# Mutating an antibody Fv against yeast YLR179C

The target was the uncharacterized Saccharomyces cerevisiae protein YLR179C: MSSAIVAKLNKEDIIKDTVKDLAFEILGELSVSYVDSDDIKLGNPMPMEATQAAPTIKFTPFDKSQLSAEDKLALLMTDPDAPSRTEHKWSEVCHYIITDIPVEYGPGGDIAISGKGVVRNNYIGPGPPKNSGYHRYVFFLCKQPKGADSSTFTKVENIISWGYGTPGAGAYDYIKENNLQLVGANYYMVENTTVDFNYDM

The starting Fv, numbered sequentially along each chain, was: VH: QVQLVQSGAEVKKPGSSVKVSCKASGYTFTSYDMHWVRQAPGQGLEWIGAINPNSGNTAYNQKFKGRATITADKSTSTAYMELSSLRSEDTAVYYCAKDLWGYSYGFDYWGQGTLVTVSS VL: QIQLTQSPSSLSASVGDRVTITCSASSSVSYMYWYQQKPGKAPKAWIYYTSNLASGVPSRFSGSGSGTDYTLTISSLQPEDFATYYCQQRSSYPYTFGGGTKVEIK

Here is the predicted structure of the unmutated complex.
Amino acid sequence: MSSAIVAKLNKEDIIKDTVKDLAFEILGELSVSYVDSDDIKLGNPMPMEATQAAPTIKFTPFDKSQLSAEDKLALLMTDPDAPSRTEHKWSEVCHYIITDIPVEYGPGGDIAISGKGVVRNNYIGPGPPKNSGYHRYVFFLCKQPKGADSSTFTKVENIISWGYGTPGAGAYDYIKENNLQLVGANYYMVENTTVDFNYDM
Amino acid sequence: QVQLVQSGAEVKKPGSSVKVSCKASGYTFTSYDMHWVRQAPGQGLEWIGAINPNSGNTAYNQKFKGRATITADKSTSTAYMELSSLRSEDTAVYYCAKDLWGYSYGFDYWGQGTLVTVSS
Amino acid sequence: QIQLTQSPSSLSASVGDRVTITCSASSSVSYMYWYQQKPGKAPKAWIYYTSNLASGVPSRFSGSGSGTDYTLTISSLQPEDFATYYCQQRSSYPYTFGGGTKVEIK
């Protein structure tokens, strides 16, 4: 299961573009679903209008022994493709940050991610520039350092380049700076097909 | 550092035209839409229209259609807004404002404003 | 076009007061944007995507809302918050602004 997830992420350059040289191990399946839609399946296209409200997010570990009741989780959502897949001057765009998510299992053996923890950055639905092609919208689930004081985590005050001021900065820098451990990932693709300005020329 | 520098104040007679310039620096001019907004004395903000400097495509508030013309010169990184058939109610401060498609802070940087006074 | 109605049109409040400004849209919008304008100055981006503070905006400001009803809140009013605040929608052309809310310090 983890090898198939990693292979897909590699094939679509998620590792190269967003994880880079971070050590990581996928410990479960990160489920993302929107109202009236099936769960996201690693890289499927989604209509922009279907992604505007915050999704339901759950995590199902392959092996519960790799998470303890004292662990806290963080969810990150990023767009590495701003303004497009081939231009990165706005990249990455921060779309969601939740920290301090407790490891608490529901009846199905999953951990509720959305609706738990502390929202640090409110959900912003995909809004790629018109005619910029598909953007990848990447979700990362991380384990926080044991005993960490999350009030010291980086504050992301600007969504462009996660506020780091360097084109291409984003989730990698946040994970590294705050000593987070990447344990889950999922993504989907959105494009904006609305017509450019052409009224009354 | 992003800057939008507008041309100086204008005094115009009714029926004439005015052309306001907005010179951009500190960013790639063709990568962002340029908007025009006006504010009559003591009044709120009113969107006039916008241009994509890369494509040359424009959008206008219907209120100004036929009187407003928005253009851009890529070689000088300068946007222009021309308003014709001026009336006294066109007396306002005219602003240019930079926008980002899809990942916008809204209008993240504004010009200093250009006062256009229309008086008989 | 989408009309935005701000309330109140003006208010006076003391330093330290909690201030709430509302913006109602004539039809549903995805997000609300807010600008601060001081006398004689251009507007400044203040809140984007409903609830995210622009760079340099103090944490006493917050934004919330969905659909047609949006708010800007100042948790503890400071002297430098004297300004007019405008909401803006970007969901359909023409882009429109609210009529503004002038905040005066007593």

All structures and binding outcomes described here came from computational prediction, not from measurement.

## Step 1: heavy-chain T58W + light-chain Y93L

This pair was predicted to be neutral, leaving the design as poor as before. Neither the starting Fv nor the mutant could be placed reliably on the target, so there were no contacts to interpret. The starting Fv remained the parent sequence.

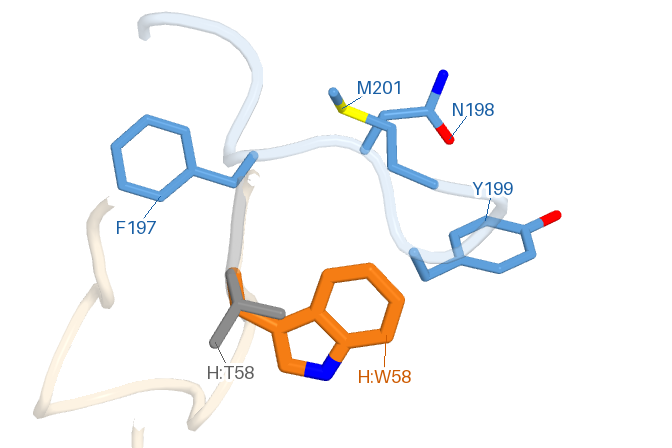
Heavy-chain T58W is shown near target F197, N198, Y199 and M201, with the parent overlaid on the mutant pose (old side chain gray, new orange, target blue). Here and below, any dashes link polar atoms that lie close in one sampled model; a bond that most other predictions lack is treated as absent in the text.

## Step 2: light-chain R90W + Y95L

These CDR-L3 mutations came out ahead in the prediction and entered the parent sequence. The Fv now had a defined pose, yet neither new residue touched the target consistently. Their effect may have been indirect, perhaps through the shape of the loop.

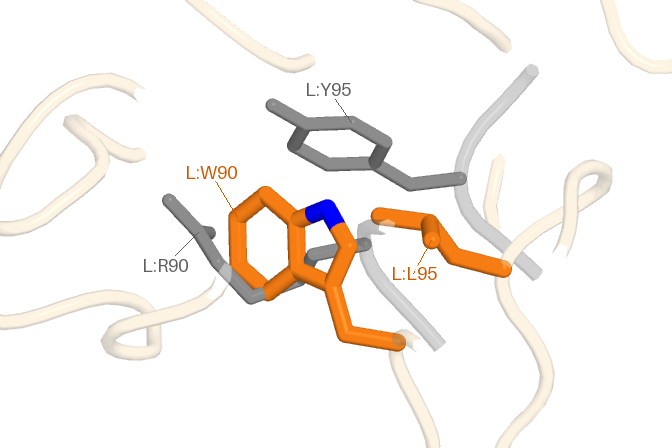
Light-chain R90W + Y95L are shown, with no target residue near enough to draw.

## Step 3: heavy-chain L100R + light-chain W90Y + S91H

The modelled interaction became far weaker, and the mutations were dropped. None of the replaced residues had made a stable target contact, but the mutant had no reliable pose. A new charge in CDR-H3 may have disturbed that loop, although the contacts offered no explanation.

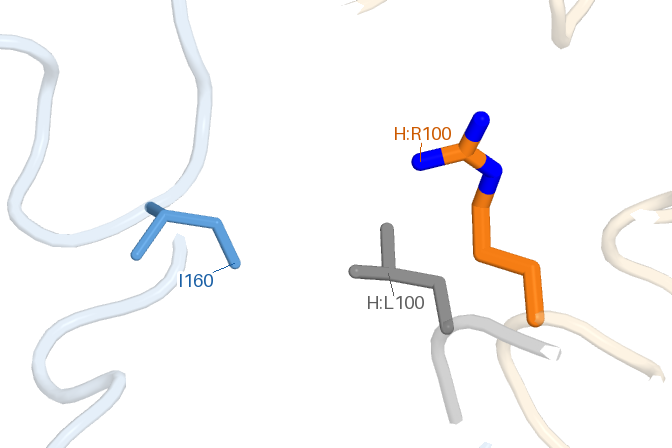
Heavy-chain L100R is shown beside target I160.

## Step 4: heavy-chain T28Y + N57R + light-chain N52W + L53Y

This variant was a much poorer predicted binder and was set aside. In the parent sequence, heavy-chain T28 grazed target E87, and heavy-chain N57 hydrogen-bonded to target D196. Light-chain N52 rested against target I159, while light-chain L53 lay against target E157, their backbones hydrogen-bonded. Larger side chains may have crowded these sites, but the mutant's placement was too uncertain to tell.

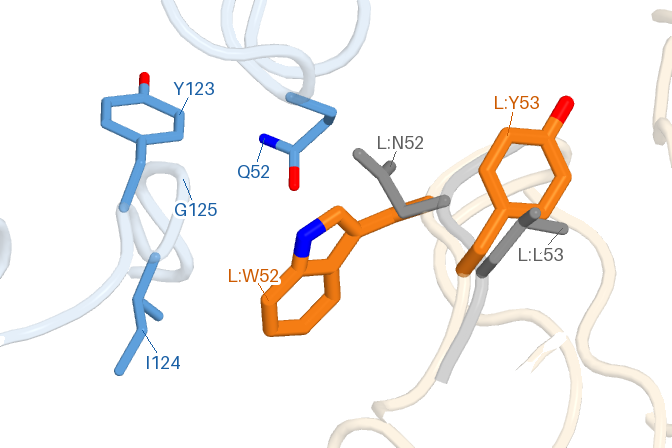
Light-chain N52W + L53Y are shown near target Q52, Y123, I124 and G125, with the parent overlaid on the mutant pose.

## Step 5: heavy-chain L100Y + light-chain W90Y + S91H

The combination came out behind in the prediction and was not kept. As in step 3, changing residues without steady target contacts left the pose undefined. With the same light-chain mutations, tyrosine at heavy-chain 100 cost less than arginine, possibly because it retained some of leucine's hydrophobic character.

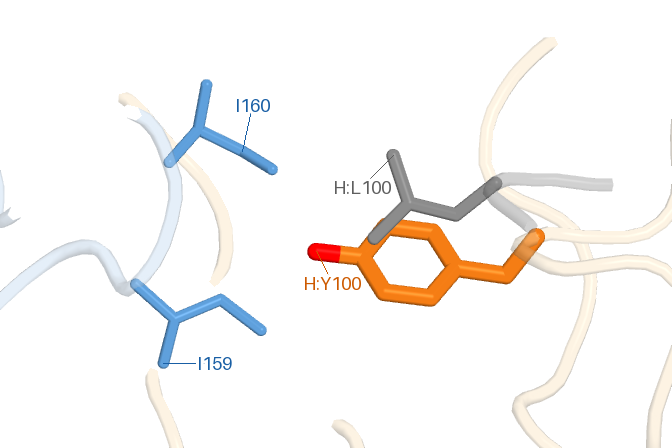
Heavy-chain L100Y is shown beside target I159 and I160.

## Step 6: light-chain N52K + S55T

These CDR-L2 mutations were predicted to be strongly deleterious, so the parent sequence stood. Light-chain N52 had leaned on target I159, and light-chain S55 had brushed target N158; the mutant gave no dependable pose. A charged lysine may have been a poor neighbor for isoleucine, but its effect was not separated from that of S55T.

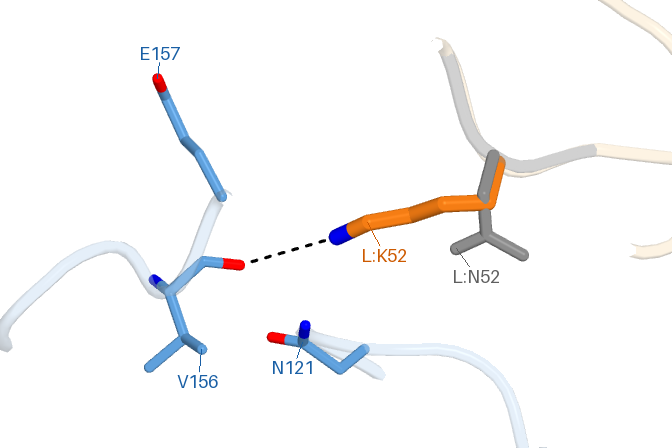
Light-chain N52K is shown near target N121, V156 and E157, with the parent overlaid on the mutant pose.

## Step 7: light-chain Y31W + T50A + W90Y + S91H

The modelled interaction became far stronger, and this variant became the parent sequence. In CDR-L1, Y31 had hydrogen-bonded to the backbone of target Y123, whereas W31 only skimmed target N122 and Y123. Light-chain position 50 made no steady contact before or after. CDR-L3 now reached target M201: Y90 packed against it, a favorable pairing of aromatic ring and methionine, and H91 touched it lightly.

Elsewhere, heavy-chain N52 gained packing against target K130 and a hydrogen bond to the target T194 backbone, while heavy-chain S55 bonded to the target V195 backbone. No single mutation could be credited. Because W90Y + S91H also appeared in steps 3 and 5, replacing heavy-chain L100 became a plausible, though unproven, cause of those losses.

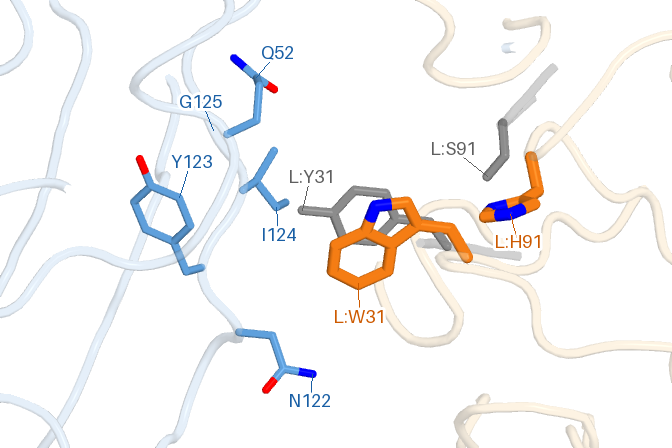
Light-chain Y31W + S91H are shown with target Q52, N122, Y123, I124 and G125.

## Step 8: light-chain S51Y

S51Y came out about level in the prediction and was not adopted. This CDR-L2 tyrosine packed against target N122, which the serine had only grazed. Heavy-chain S31, W101 and G102 gained contacts with target K130, I159 and G127, respectively. However, heavy-chain Y32 lost its packing with target W90, as did heavy-chain W101 with target A82 and V93. Gains and losses apparently cancelled.

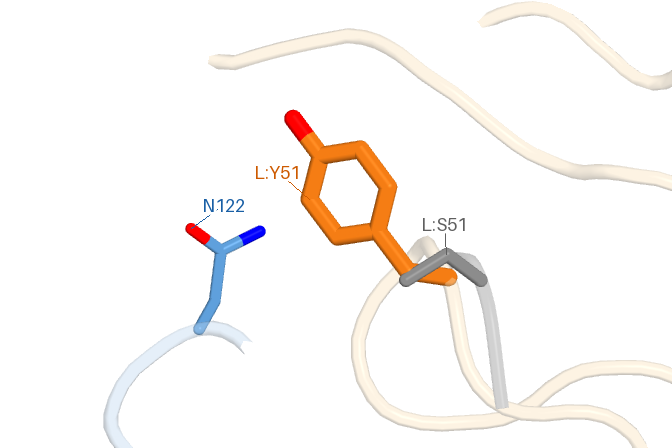
Light-chain S51Y is shown beside target N122.

## Step 9: heavy-chain D33Y + Y105H + light-chain S30R

This set fell far behind in the prediction and was discarded. Heavy-chain D33, in CDR-H1, had formed a salt bridge with target K130 and packed against target F197. Heavy-chain Y105 had hydrogen-bonded to the target P126 backbone and lain against target G127, while light-chain S30 had no consistent partner. The mutant could not be placed reliably. Removing the charge opposite the lysine was a plausible cause, never tested alone.

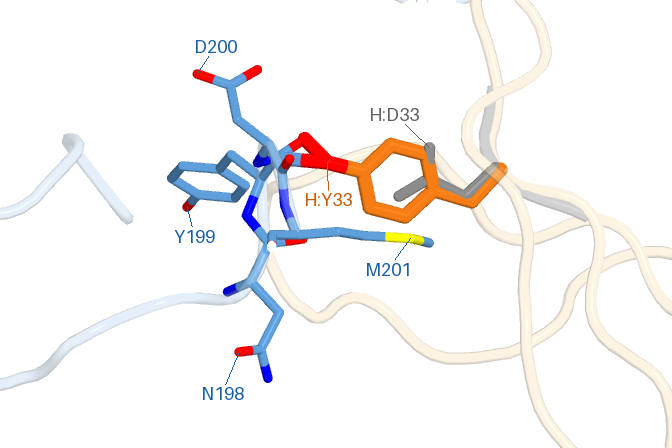
Heavy-chain D33Y is shown near target N198, Y199, D200 and M201, with the parent overlaid on the mutant pose.

## Step 10: heavy-chain W101F + light-chain W31Y + A50T

The result was probably a poorer predicted binder, and the parent sequence was retained. In CDR-H3, W101 had covered target A82, V93 and I160; the smaller F101 covered target V93, I159 and I160. Light-chain Y31 recovered its hydrogen bond to the target Y123 backbone, and light-chain T50 made no lasting contact. These modest changes did not clearly explain the outcome.

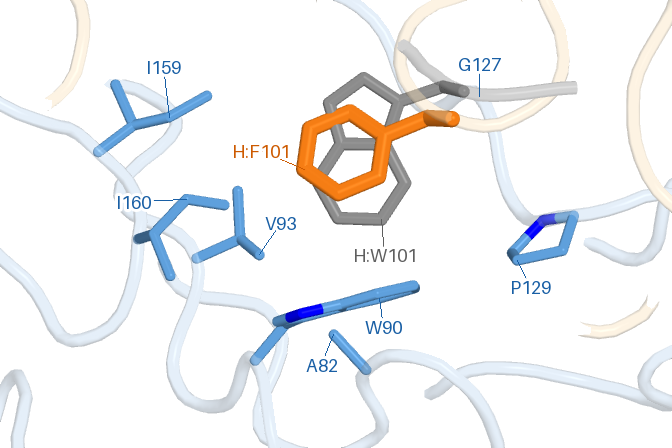
Heavy-chain W101F is shown among target A82, W90, V93, G127, P129, I159 and I160.

## Step 11: light-chain W31Y + A50T + L95W

Together these mutations were predicted to be highly deleterious and were rejected. Light-chain Y31 only brushed target Q52, Y123, I124 and G125, and light-chain positions 50 and 95 still lacked steady contacts. Heavy-chain N52 lost its bond to the target T194 backbone and its packing with target F197, while heavy-chain S55 lost its packing with target V195. The bulky W95 may have shifted the neighboring heavy chain.

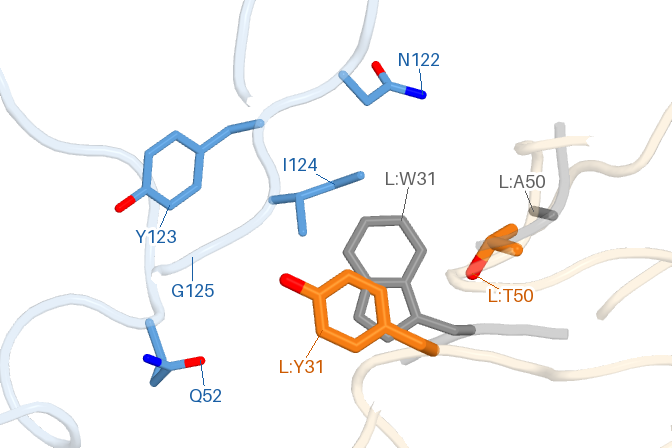
Light-chain W31Y + A50T are shown with target Q52, N122, Y123, I124 and G125.

## Step 12: heavy-chain S104G + light-chain W31Y + A50T

The modelled interaction weakened greatly, leaving the parent sequence unchanged. Heavy-chain S104 had only grazed target M201, and light-chain W31 had made similarly faint contacts, yet the mutant had no trustworthy pose. Glycine may have made CDR-H3 too flexible, although the accompanying reversions could also have contributed.

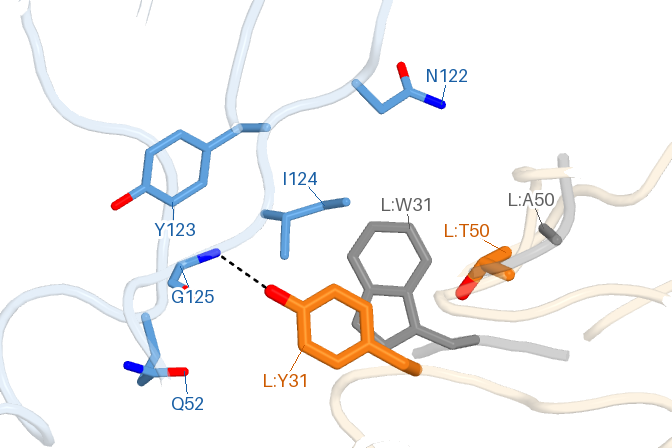
Target Q52, N122, Y123, I124 and G125 are drawn alongside light-chain W31Y + A50T.

## Step 13: heavy-chain Y105R + light-chain S92R

This pair gave a better predicted binder and was carried forward. Light-chain R92 formed a salt bridge with target D200, where serine had made no stable contact. Heavy-chain R105 merely skimmed target G125 and P126, giving up the tyrosine's hydrogen bond and packing, and heavy-chain W101 no longer packed against target A82. The new charge pair may have outweighed these losses, but neither arginine was tested alone.

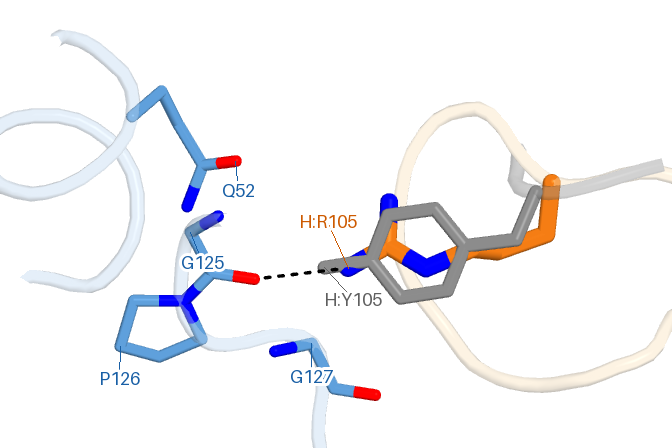
Heavy-chain Y105R is shown with target Q52, G125, P126 and G127.

## Step 14: light-chain Y93L

Y93L came out behind in the prediction and was not kept. The CDR-L3 tyrosine had packed against target F197 and Y199, but leucine reached only Y199. Heavy-chain N52 lost contacts with target K130, T194 and V195, while heavy-chain N52, S55 and N57 gained contacts with target D196. The aromatic ring probably helped position the target's C-terminal tail, a role that step 1, lacking a defined pose, could not reveal.

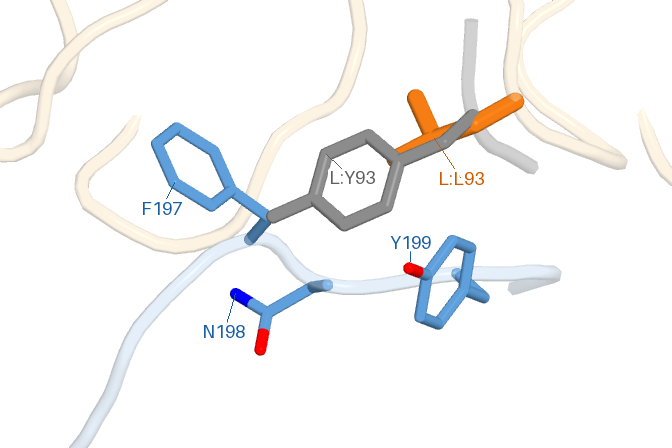
Light-chain Y93L is shown with target F197, N198 and Y199.

## The resulting design

The best design came from step 13. It finished far ahead of the start in the prediction, with a moderately confident interface, and carried heavy-chain Y105R and light-chain Y31W + T50A + R90Y + S91H + S92R + Y95L.

Its sequence was: VH: QVQLVQSGAEVKKPGSSVKVSCKASGYTFTSYDMHWVRQAPGQGLEWIGAINPNSGNTAYNQKFKGRATITADKSTSTAYMELSSLRSEDTAVYYCAKDLWGYSRGFDYWGQGTLVTVSS VL: QIQLTQSPSSLSASVGDRVTITCSASSSVSWMYWYQQKPGKAPKAWIYYASNLASGVPSRFSGSGSGTDYTLTISSLQPEDFATYYCQQYHRYPLTFGGGTKVEIK

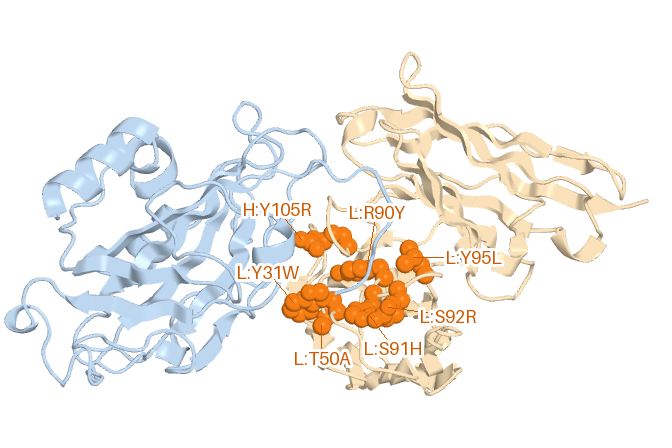
The whole complex is shown with the target pale blue, the Fv pale orange and side chains that differ from the start as orange spheres.

## What the target wanted from a binder

The predictions favored a binder that held the target's tail. An aromatic residue at light-chain 93, against target F197 and Y199, had the most direct support. Small polar residues at heavy-chain 52, 55 and 57 supplied hydrogen bonds along target T194 to D196. Complementary charges also appeared useful: heavy-chain D33 opposite target K130, and light-chain R92 opposite target D200.

The favored design also covered hydrophobic patches with aromatics, placing heavy-chain W101 on target V93, I159 and I160, heavy-chain Y103 on target M48 and M201, and light-chain W31 and Y49 on target I124.

The predictions disfavored leucine at light-chain 93. With less certainty, because the mutations came in groups, they argued against removing the heavy-chain D33 charge, placing bulky or charged residues at heavy-chain 100 or light-chain 52, and introducing glycine at heavy-chain 104 or tryptophan at light-chain 95.